Q: The target is an addiction module antitoxin from Bacillota: MFEIIATEQFEKDIKFYKRKKKFTNIDDDIDAIIEELEEGNLIGDELKGLELPSNEHSFKVRVANSNTNVGKSNGYRLIYYVVKDDLTIFLLTVYYKKEQEDITVREIVGLIEKYCMD

The starting binder is an antibody Fv: VH: QVQLVQSGAEVKKPGSSVKVSCKASGYTFSSHSISWVRQAPGQGLEYLGIILIRRGIKNYNEKFKGRVTITADKSTSTAYMELSSLRSEDTAVYYCARLFDFGRSEEEESGVWGQGTMVTVSS VL: DVVMTQSPLSLPVTLGQPASISCRSSQSLEGFYLPGELYWFQQRPGQSPRRLIYKVSNRYSGVPDRFSGSGSGTDFTLKISRVEAEDVGVYYCMQAGTLPPTFGQGTKLEIK

In silico complex, binder last:
Amino acid sequence: MFEIIATEQFEKDIKFYKRKKKFTNIDDDIDAIIEELEEGNLIGDELKGLELPSNEHSFKVRVANSNTNVGKSNGYRLIYYVVKDDLTIFLLTVYYKKEQEDITVREIVGLIEKYCMD
Amino acid sequence: QVQLVQSGAEVKKPGSSVKVSCKASGYTFSSHSISWVRQAPGQGLEYLGIILIRRGIKNYNEKFKGRVTITADKSTSTAYMELSSLRSEDTAVYYCARLFDFGRSEEEESGVWGQGTMVTVSS
Amino acid sequence: DVVMTQSPLSLPVTLGQPASISCRSSQSLEGFYLPGELYWFQQRPGQSPRRLIYKVSNRYSGVPDRFSGSGSGTDFTLKISRVEAEDVGVYYCMQAGTLPPTFGQGTKLEIK
Repeated sequence: MFEIIATEQFEKDIKFYKRKKKFTNIDDDIDAIIEELEEGNLIGDELKGLELPSNEHSFKVRVANSNTNVGKSNGYRLIYYVVKDDLTIFLLTVYYKKEQEDITVREIVGLIEKYCMD
Repeated sequence: QVQLVQSGAEVKKPGSSVKVSCKASGYTFSSHSISWVRQAPGQGLEYLGIILIRRGIKNYNEKFKGRVTITADKSTSTAYMELSSLRSEDTAVYYCARLFDFGRSEEEESGVWGQGTMVTVSS
Repeated sequence: DVVMTQSPLSLPVTLGQPASISCRSSQSLEGFYLPGELYWFQQRPGQSPRRLIYKVSNRYSGVPDRFSGSGSGTDFTLKISRVEAEDVGVYYCMQAGTLPPTFGQGTKLEIK
């Protein structure tokens, strides 16, 4: 079983969408993703353009937004970072694709460096 | 004061490899990144790759496609760049530099370059 | 990769006169998490590059205030208000908003 750690950025994102955007279903929309990750199922598309240490991976998962009835292609993006040797997954950020440009590789590394300290 | 000191000039034959070292001092080596940039004679600057020392995260310029390997040794505060399968067009000055850090607020302390290492590839 | 295009590539300037160097990126450098990752470096003849400007408009410590940077989106400018003899060299812009970071071709500043 993997330990799932929400970063401060991820918690801020959830609060923003629930409170400011009124996407009250966001917890339900991501619950199945969290359950898969706890079981060690590393779903989504692995980040390209970086060489991470062999026990570390980062992924982008496409998630439908049930508040706006938008499917995965235009819904949320959930970015997570895996440290396999520690059985730990960091939830880095979540954003609604229709309201924000995609996060860059440089920005994902910034979140890892800021929030995922050894 | 932040300082990056590189290994000396090298003369190499085509098909061989070169490994350039970059010893850092004056700051916490493991908390920052090291970039490698080269400059062919009379030409501009060309990025080779970067290593984030703490986690060992790396990015390489795809142009070099597996010919470049960047590593670091935290215990000696030294970064290394190895370029393999050398060609005459790889003749250049190779720099290490602290150009920027990912998501850190110390940008005003970045921008430090090593003195450069001339690598000459000739038969 | 983001292509950085500098102009002019050669810039002869009379001592004491202003100089302006343009840098244009092939895509916007406005990122949500890391906006404005545009840097300027100076390389004097026979020396390593040295830092001038970080994040579009911020001078590094020890850089004279006659140097200034500006711009946004895809268009950026380095200005020298009064060129001095020590300003001779090649000036490079670099974007670091996305990987790989990329440099402009360089602008050679000379005293005429």

A: All structures and effects on binding here are computed estimates, with no experimental test behind them.

Q: Numbering each chain sequentially and labelling binder residues VH or VL, what do VH Phe102Ile and Gly103Arg do?

A: VH Phe102 rests against target Arg106 and Val109, while VH Gly103 grazes target Gly110. The predicted effect is positive, and this mutant becomes the parent sequence. The isoleucine keeps both contacts, adds a backbone hydrogen bond to target Arg106 and reaches Glu113. The new arginine meets target Met117 and forms a salt bridge with Glu113. Either mutation could supply the gain.

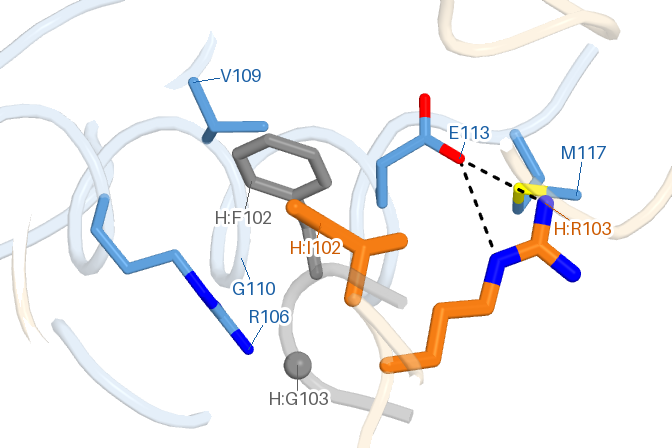
VH Phe102Ile and Gly103Arg near target Arg106, Val109 and Glu113, with old side chains gray, new ones orange and target residues blue. Dashes in these pictures mark polar contacts in a single prediction; the text counts only contacts that most of the models share.

Q: What about VL Gly97Arg with Leu99Val?

A: The VL Gly97 backbone hydrogen-bonds to target Thr104, and VL Leu99 lies against target Arg106. The predicted effect is strongly negative, so the parent sequence stays. No reliable binding arrangement emerges. Added positive charge near target Arg106, or a shorter side chain against it, may be responsible.

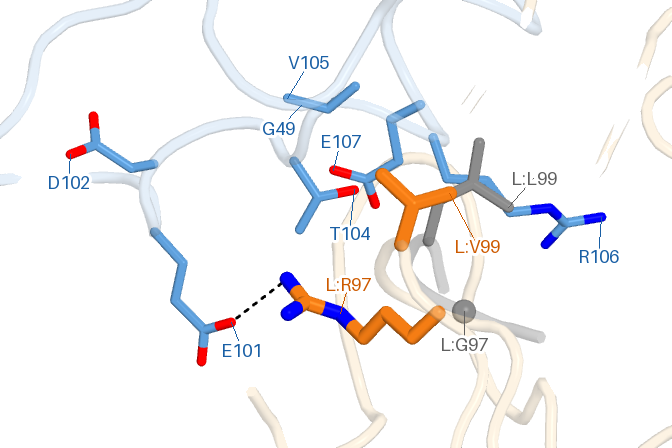
VL Gly97Arg and Leu99Val near target Thr104, Arg106 and Glu107.

Q: How do VH Gly56Asn, VH Phe100Ile and VL Phe32Leu fare together?

A: VH Gly56 skims target Glu51 and Pro53, and VH Phe100 contacts target Arg106. VL Phe32 touches target Gln100 and bonds through its backbone to Glu107. This mutant is dropped, with a strongly negative predicted effect. Its placement is too uncertain for contacts to explain why.

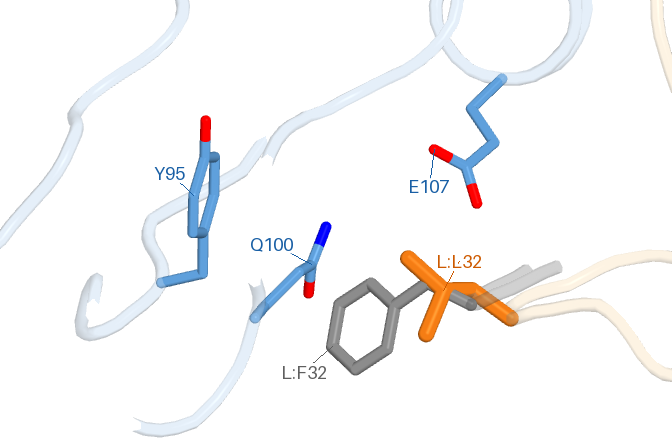
VL Phe32Leu beside target Tyr95, Gln100 and Glu107.

Q: And VH Arg55Tyr, VH Ile102Tyr and VL Tyr33Gln?

A: VH Arg55 forms salt bridges with target Glu56 and Asp118 and hydrogen bonds with Tyr81 and the Cys116 backbone. VH Ile102 contacts target Arg106, Val109 and Glu113, while VL Tyr33 nestles among target Gln9, Thr93, Ile103 and Glu107. A large negative effect is predicted, and the parent sequence stands. The binder docks differently: VH Tyr55 takes over the patch VL Tyr33 held, VL Gln33 pairs backbones with target Glu51, and VH Tyr102 only brushes target Thr104 and Val105. Changing these anchors together probably undermines the original orientation.

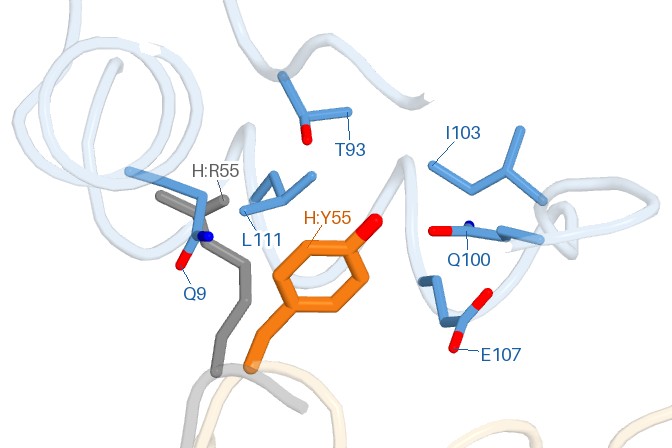
VH Arg55Tyr near target Gln9, Thr93 and Ile103, with the old binder laid onto the new pose.

Q: What happens with VH Leu52Val and VL Thr98Met?

A: VH Leu52 sits against target Val109 and Glu113, and VL Thr98 against target Thr104. The predicted effect is roughly neutral, so neither mutation is kept. The valine retains only target Glu113, and the methionine makes glancing contact. Some interactions elsewhere disappear, including the VH Arg103 salt bridge, which suggests that bridge is dispensable.

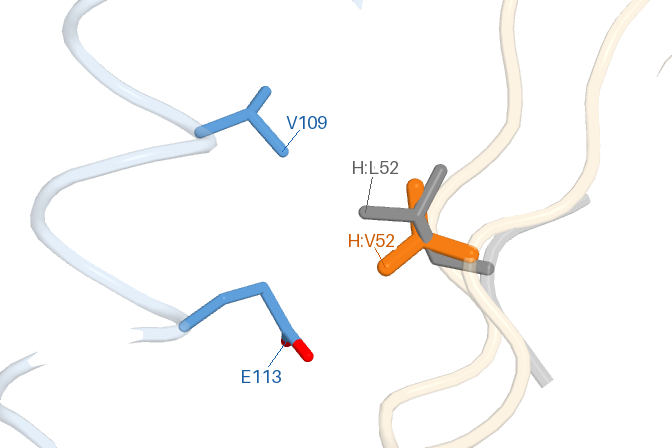
VH Leu52Val beside target Val109 and Glu113.

Q: What if VH Leu52Pro is paired with VL Phe32Met?

A: The leucine contacts target Val109 and Glu113, and the phenylalanine target Gln100 and Glu107. Replacing them has a strongly negative predicted effect, leaving the parent sequence unchanged. There is no dependable complex to inspect. Proline might distort its loop by restricting the backbone, although the methionine could also contribute.

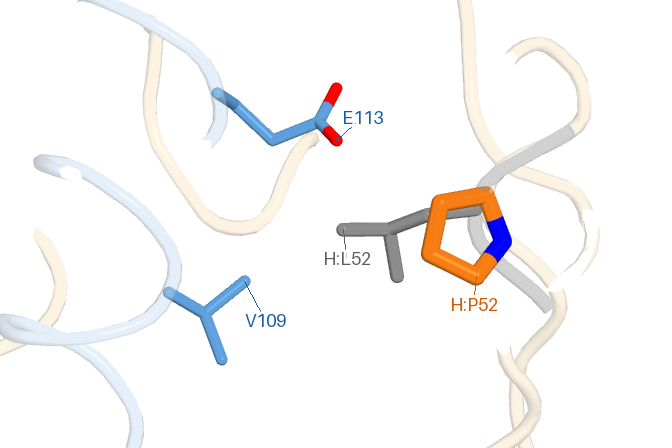
VH Leu52Pro near target Val109 and Glu113, with the mutant laid onto the parent's pose.

Q: How about VH Arg55Met with VL Tyr33Gln and Ala96Thr?

A: VH Arg55 holds its polar network around target Glu56, VL Tyr33 occupies the patch around target Thr93, and the VL Ala96 backbone bonds to target Arg106. The predicted effect is negative by a wide margin, and nothing carries forward. The binder cannot be placed with confidence. Methionine cannot make arginine's salt bridges, a plausible cost, but the three mutations are not separated.

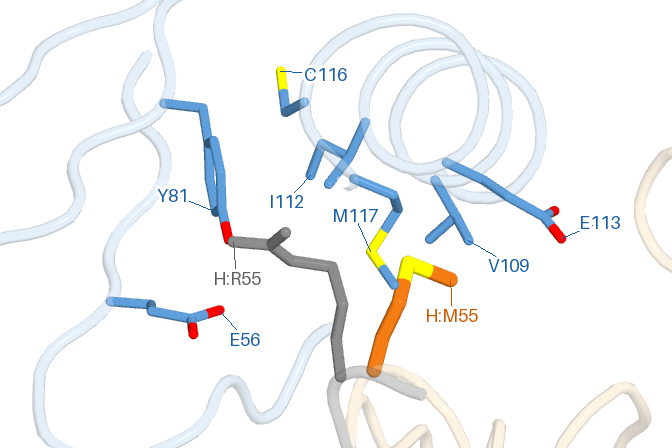
VH Arg55Met among target Glu56, Tyr81 and Cys116.

Q: What comes of VH Leu52Ile, VH Arg104Lys and VL Phe32Tyr?

A: VH Leu52 touches target Val109 and Glu113, VH Arg104 just reaches target Arg106, and VL Phe32 meets target Gln100 and Glu107. Here the predicted effect is negative, so the parent sequence remains. The isoleucine contacts target Val109 and Met117, the lysine has no lasting partner, and the tyrosine hydrogen-bonds to target Gln9 and Asp13. Those new bonds apparently fail to offset losses elsewhere, including hydrogen bonds from VH Arg55 and Ile102.

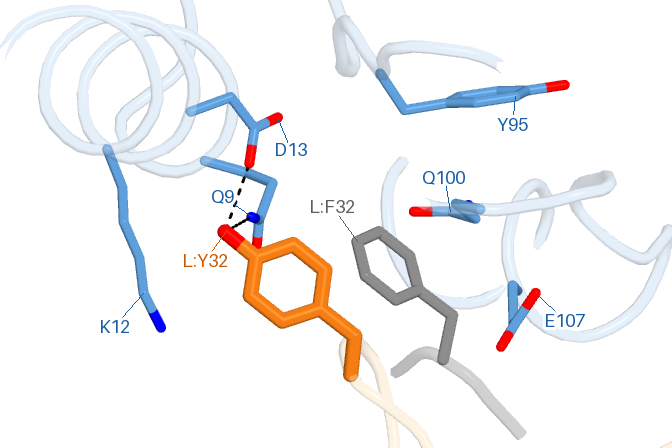
VL Phe32Tyr near target Gln9, Asp13 and Gln100.

Q: And VH Glu106Arg with VL Gly97Leu?

A: VH Glu106 has no persistent target contact, while the VL Gly97 backbone bonds to target Thr104. Essentially no effect is predicted, and the mutant is set aside. The arginine also stays unengaged. The leucine preserves the backbone bond and reaches target Glu107, a gain perhaps balanced by VH Arg55 losing its salt bridge to target Asp118.

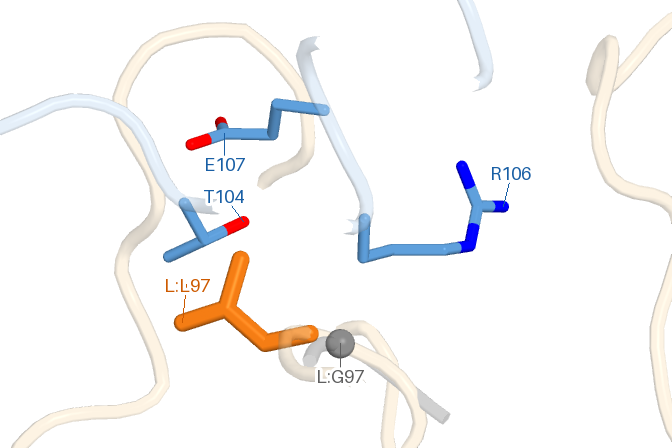
VL Gly97Leu beside target Thr104, Arg106 and Glu107.

Q: What do VH Arg54Lys and Ile57Val do?

A: VH Arg54 leans on target Met117, and VH Ile57 on target Leu52. The predicted effect is strongly negative, and both are discarded. The valine keeps its contact, but the lysine hardly reaches its partner. VH Arg55 loses bonds to target Tyr81 and Asp118, and VH Lys58 loses packing against target Glu51. Even conservative mutations seem able to unsettle this loop.

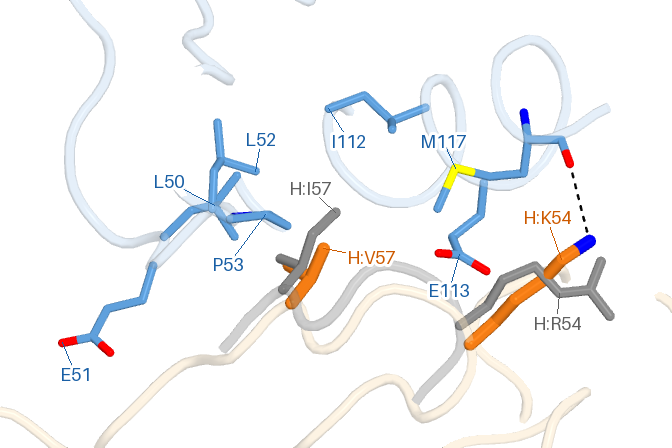
VH Arg54Lys and Ile57Val near target Glu51, Leu52 and Met117.

Q: How does VH Leu52Val combine with VL Gly97Leu?

A: In the parent sequence, VH Leu52 contacts target Val109 and Glu113, and VL Gly97 offers only its backbone bond to target Thr104. The pair has a positive predicted effect and gives the new parent sequence. The valine keeps target Glu113, while the leucine retains the bond and lies against both target Thr104 and Glu107. That added packing may outweigh the salt bridges lost at VH Arg55 and Arg103. Each mutation also appears in a neutral mutant, so neither earns sole credit.

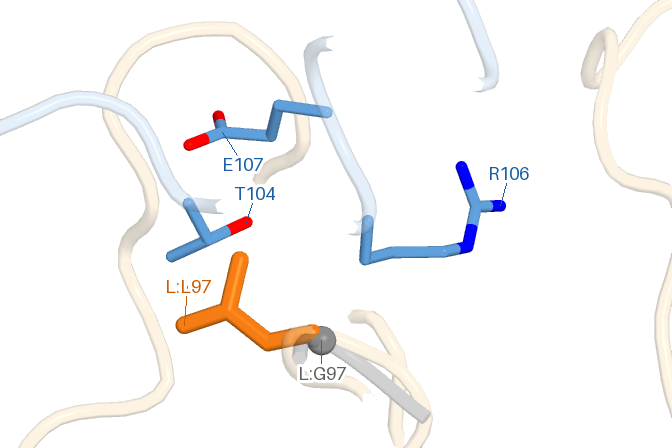
VL Gly97Leu with target Thr104, Arg106 and Glu107.

Q: What about VH Arg104Gly with VL Phe32Leu and Thr98Asp?

A: VH Arg104 grazes target Arg106, and VL Thr98 now only skims target Thr104 and Arg106. VL Phe32 contacts target Tyr95, Gln100 and Glu107. The predicted effect is positive, so all three enter the parent sequence. The leucine keeps those contacts and adds target Ile103. The aspartate settles against target Thr104 and hydrogen-bonds to the Val105 backbone, while the glycine remains peripheral. A closer VL fit is a likely reason, though no mutation is isolated.

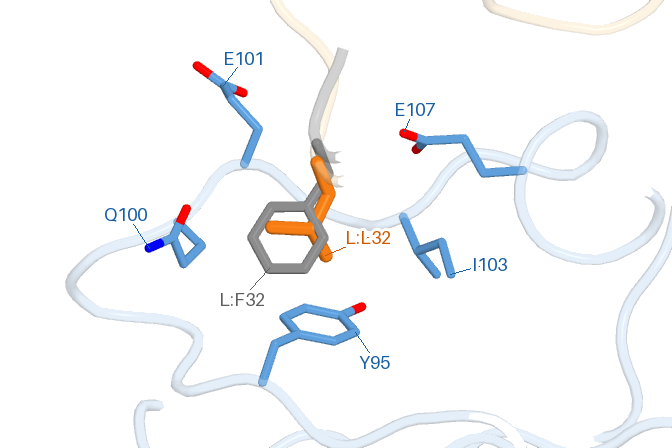
VL Phe32Leu among target Tyr95, Gln100 and Ile103.

Q: What follows from VH Phe100Ile and VL Ala96Gly?

A: Both old residues engage target Arg106, the phenylalanine by packing and the alanine through its backbone. The predicted effect is about neutral, and the parent sequence is retained. Isoleucine maintains the packing, while glycine loses the hydrogen bond. A ring therefore seems unnecessary at VH 100. With VL Phe32Leu also tolerated, suspicion for the earlier triple mutant falls on VH Gly56Asn, although the backgrounds differ.

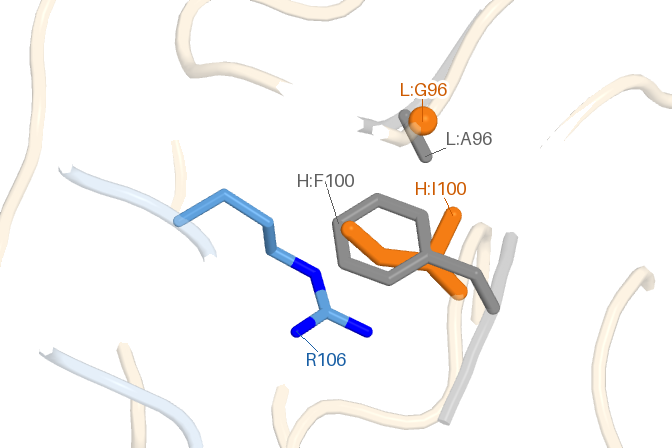
VH Phe100Ile and VL Ala96Gly around target Arg106.

Q: And VL Leu32His with Tyr33Thr?

A: VL Leu32 fits against target Tyr95, Gln100 and Ile103. VL Tyr33 touches target Gln9 and Ile103 and hydrogen-bonds to Thr93. A negative effect is predicted, so this mutant is not kept. The histidine hydrogen-bonds to target Thr93 and Gln100, and the threonine to Glu107, but both lose Ile103. Polar groups must shed water to bind, so their bonds may not repay the lost hydrophobic contact.

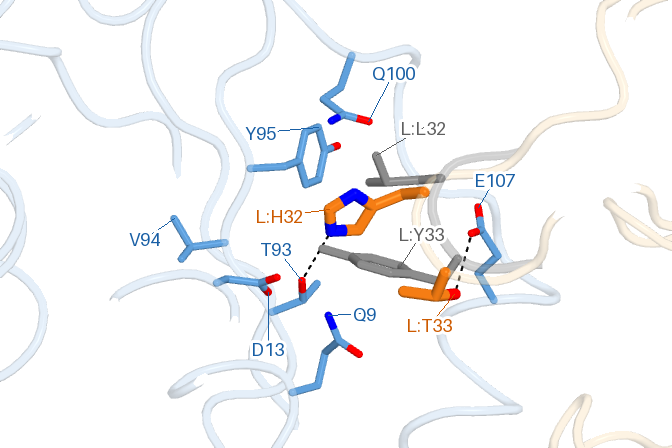
VL Leu32His and Tyr33Thr near target Thr93, Gln100 and Glu107.

Q: How do VL Tyr33Leu and Val56Ala fare?

A: VL Tyr33 contacts target Gln9, Thr93 and Ile103, with a backbone bond to Glu107, while VL Val56 has no stable target partner. The predicted effect is close to neutral, and the parent sequence stays. The leucine keeps the backbone bond and rests against target Glu107 and Leu111, and the alanine remains unengaged. Alternative nonpolar packing apparently compensates for the tyrosine's contacts.

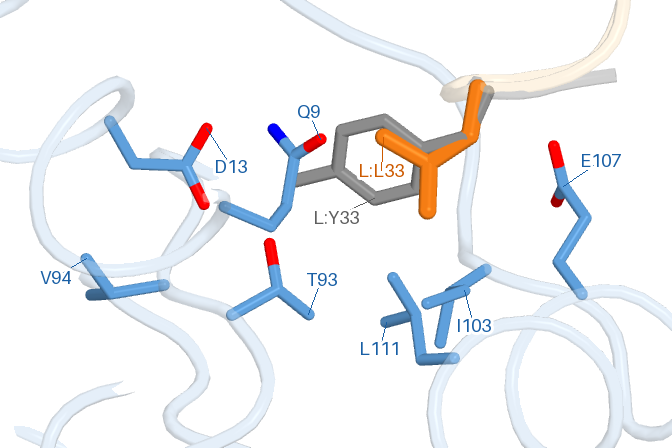
VL Tyr33Leu near target Thr93, Glu107 and Leu111.

Q: Which design is best overall?

A: It carries VH Leu52Val, Phe102Ile, Gly103Arg and Arg104Gly, with VL Phe32Leu, Gly97Leu and Thr98Asp. Relative to the start, the predicted effect is strongly positive, and the interface is modelled with confidence.

Its sequence is: VH: QVQLVQSGAEVKKPGSSVKVSCKASGYTFSSHSISWVRQAPGQGLEYLGIIVIRRGIKNYNEKFKGRVTITADKSTSTAYMELSSLRSEDTAVYYCARLFDIRGSEEEESGVWGQGTMVTVSS VL: DVVMTQSPLSLPVTLGQPASISCRSSQSLEGLYLPGELYWFQQRPGQSPRRLIYKVSNRYSGVPDRFSGSGSGTDFTLKISRVEAEDVGVYYCMQALDLPPTFGQGTKLEIK

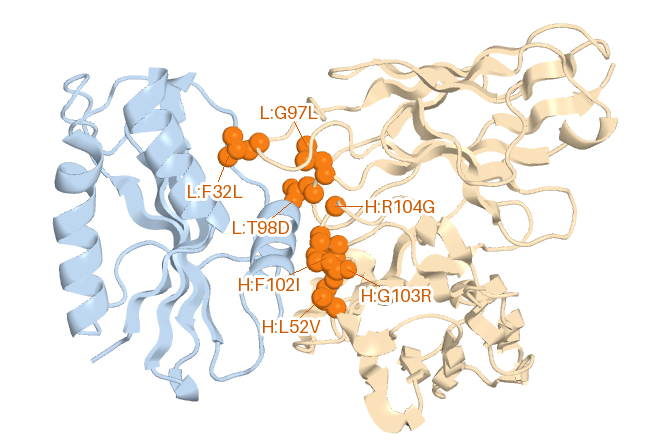
The whole final complex, with the target pale blue, the binder pale orange and mutated side chains as orange spheres.

Q: What does this target want from a binder?

A: The predictions favor surrounding target Arg106 with hydrophobic side chains at VH 100, VL 34 and VL 99, backbone hydrogen bonds and a salt bridge from VL Glu37. Near target Glu113, they favor aliphatic residues at VH 52 and 102 alongside arginines at VH 54 and 103. VH Arg55 and Lys58 supply positive charge for target Glu56 and Glu51. Around target Ile103 to Glu107, the preferred combination is leucine at VL 32 and 97, tyrosine or leucine at VL 33, and aspartate at VL 98.

They disfavor mutants that disturb VH 54 to 57, put proline at VH 52 or arginine at VL 97, or bring smaller polar residues to VL 33. Each of these warnings rests on mutations made in combination.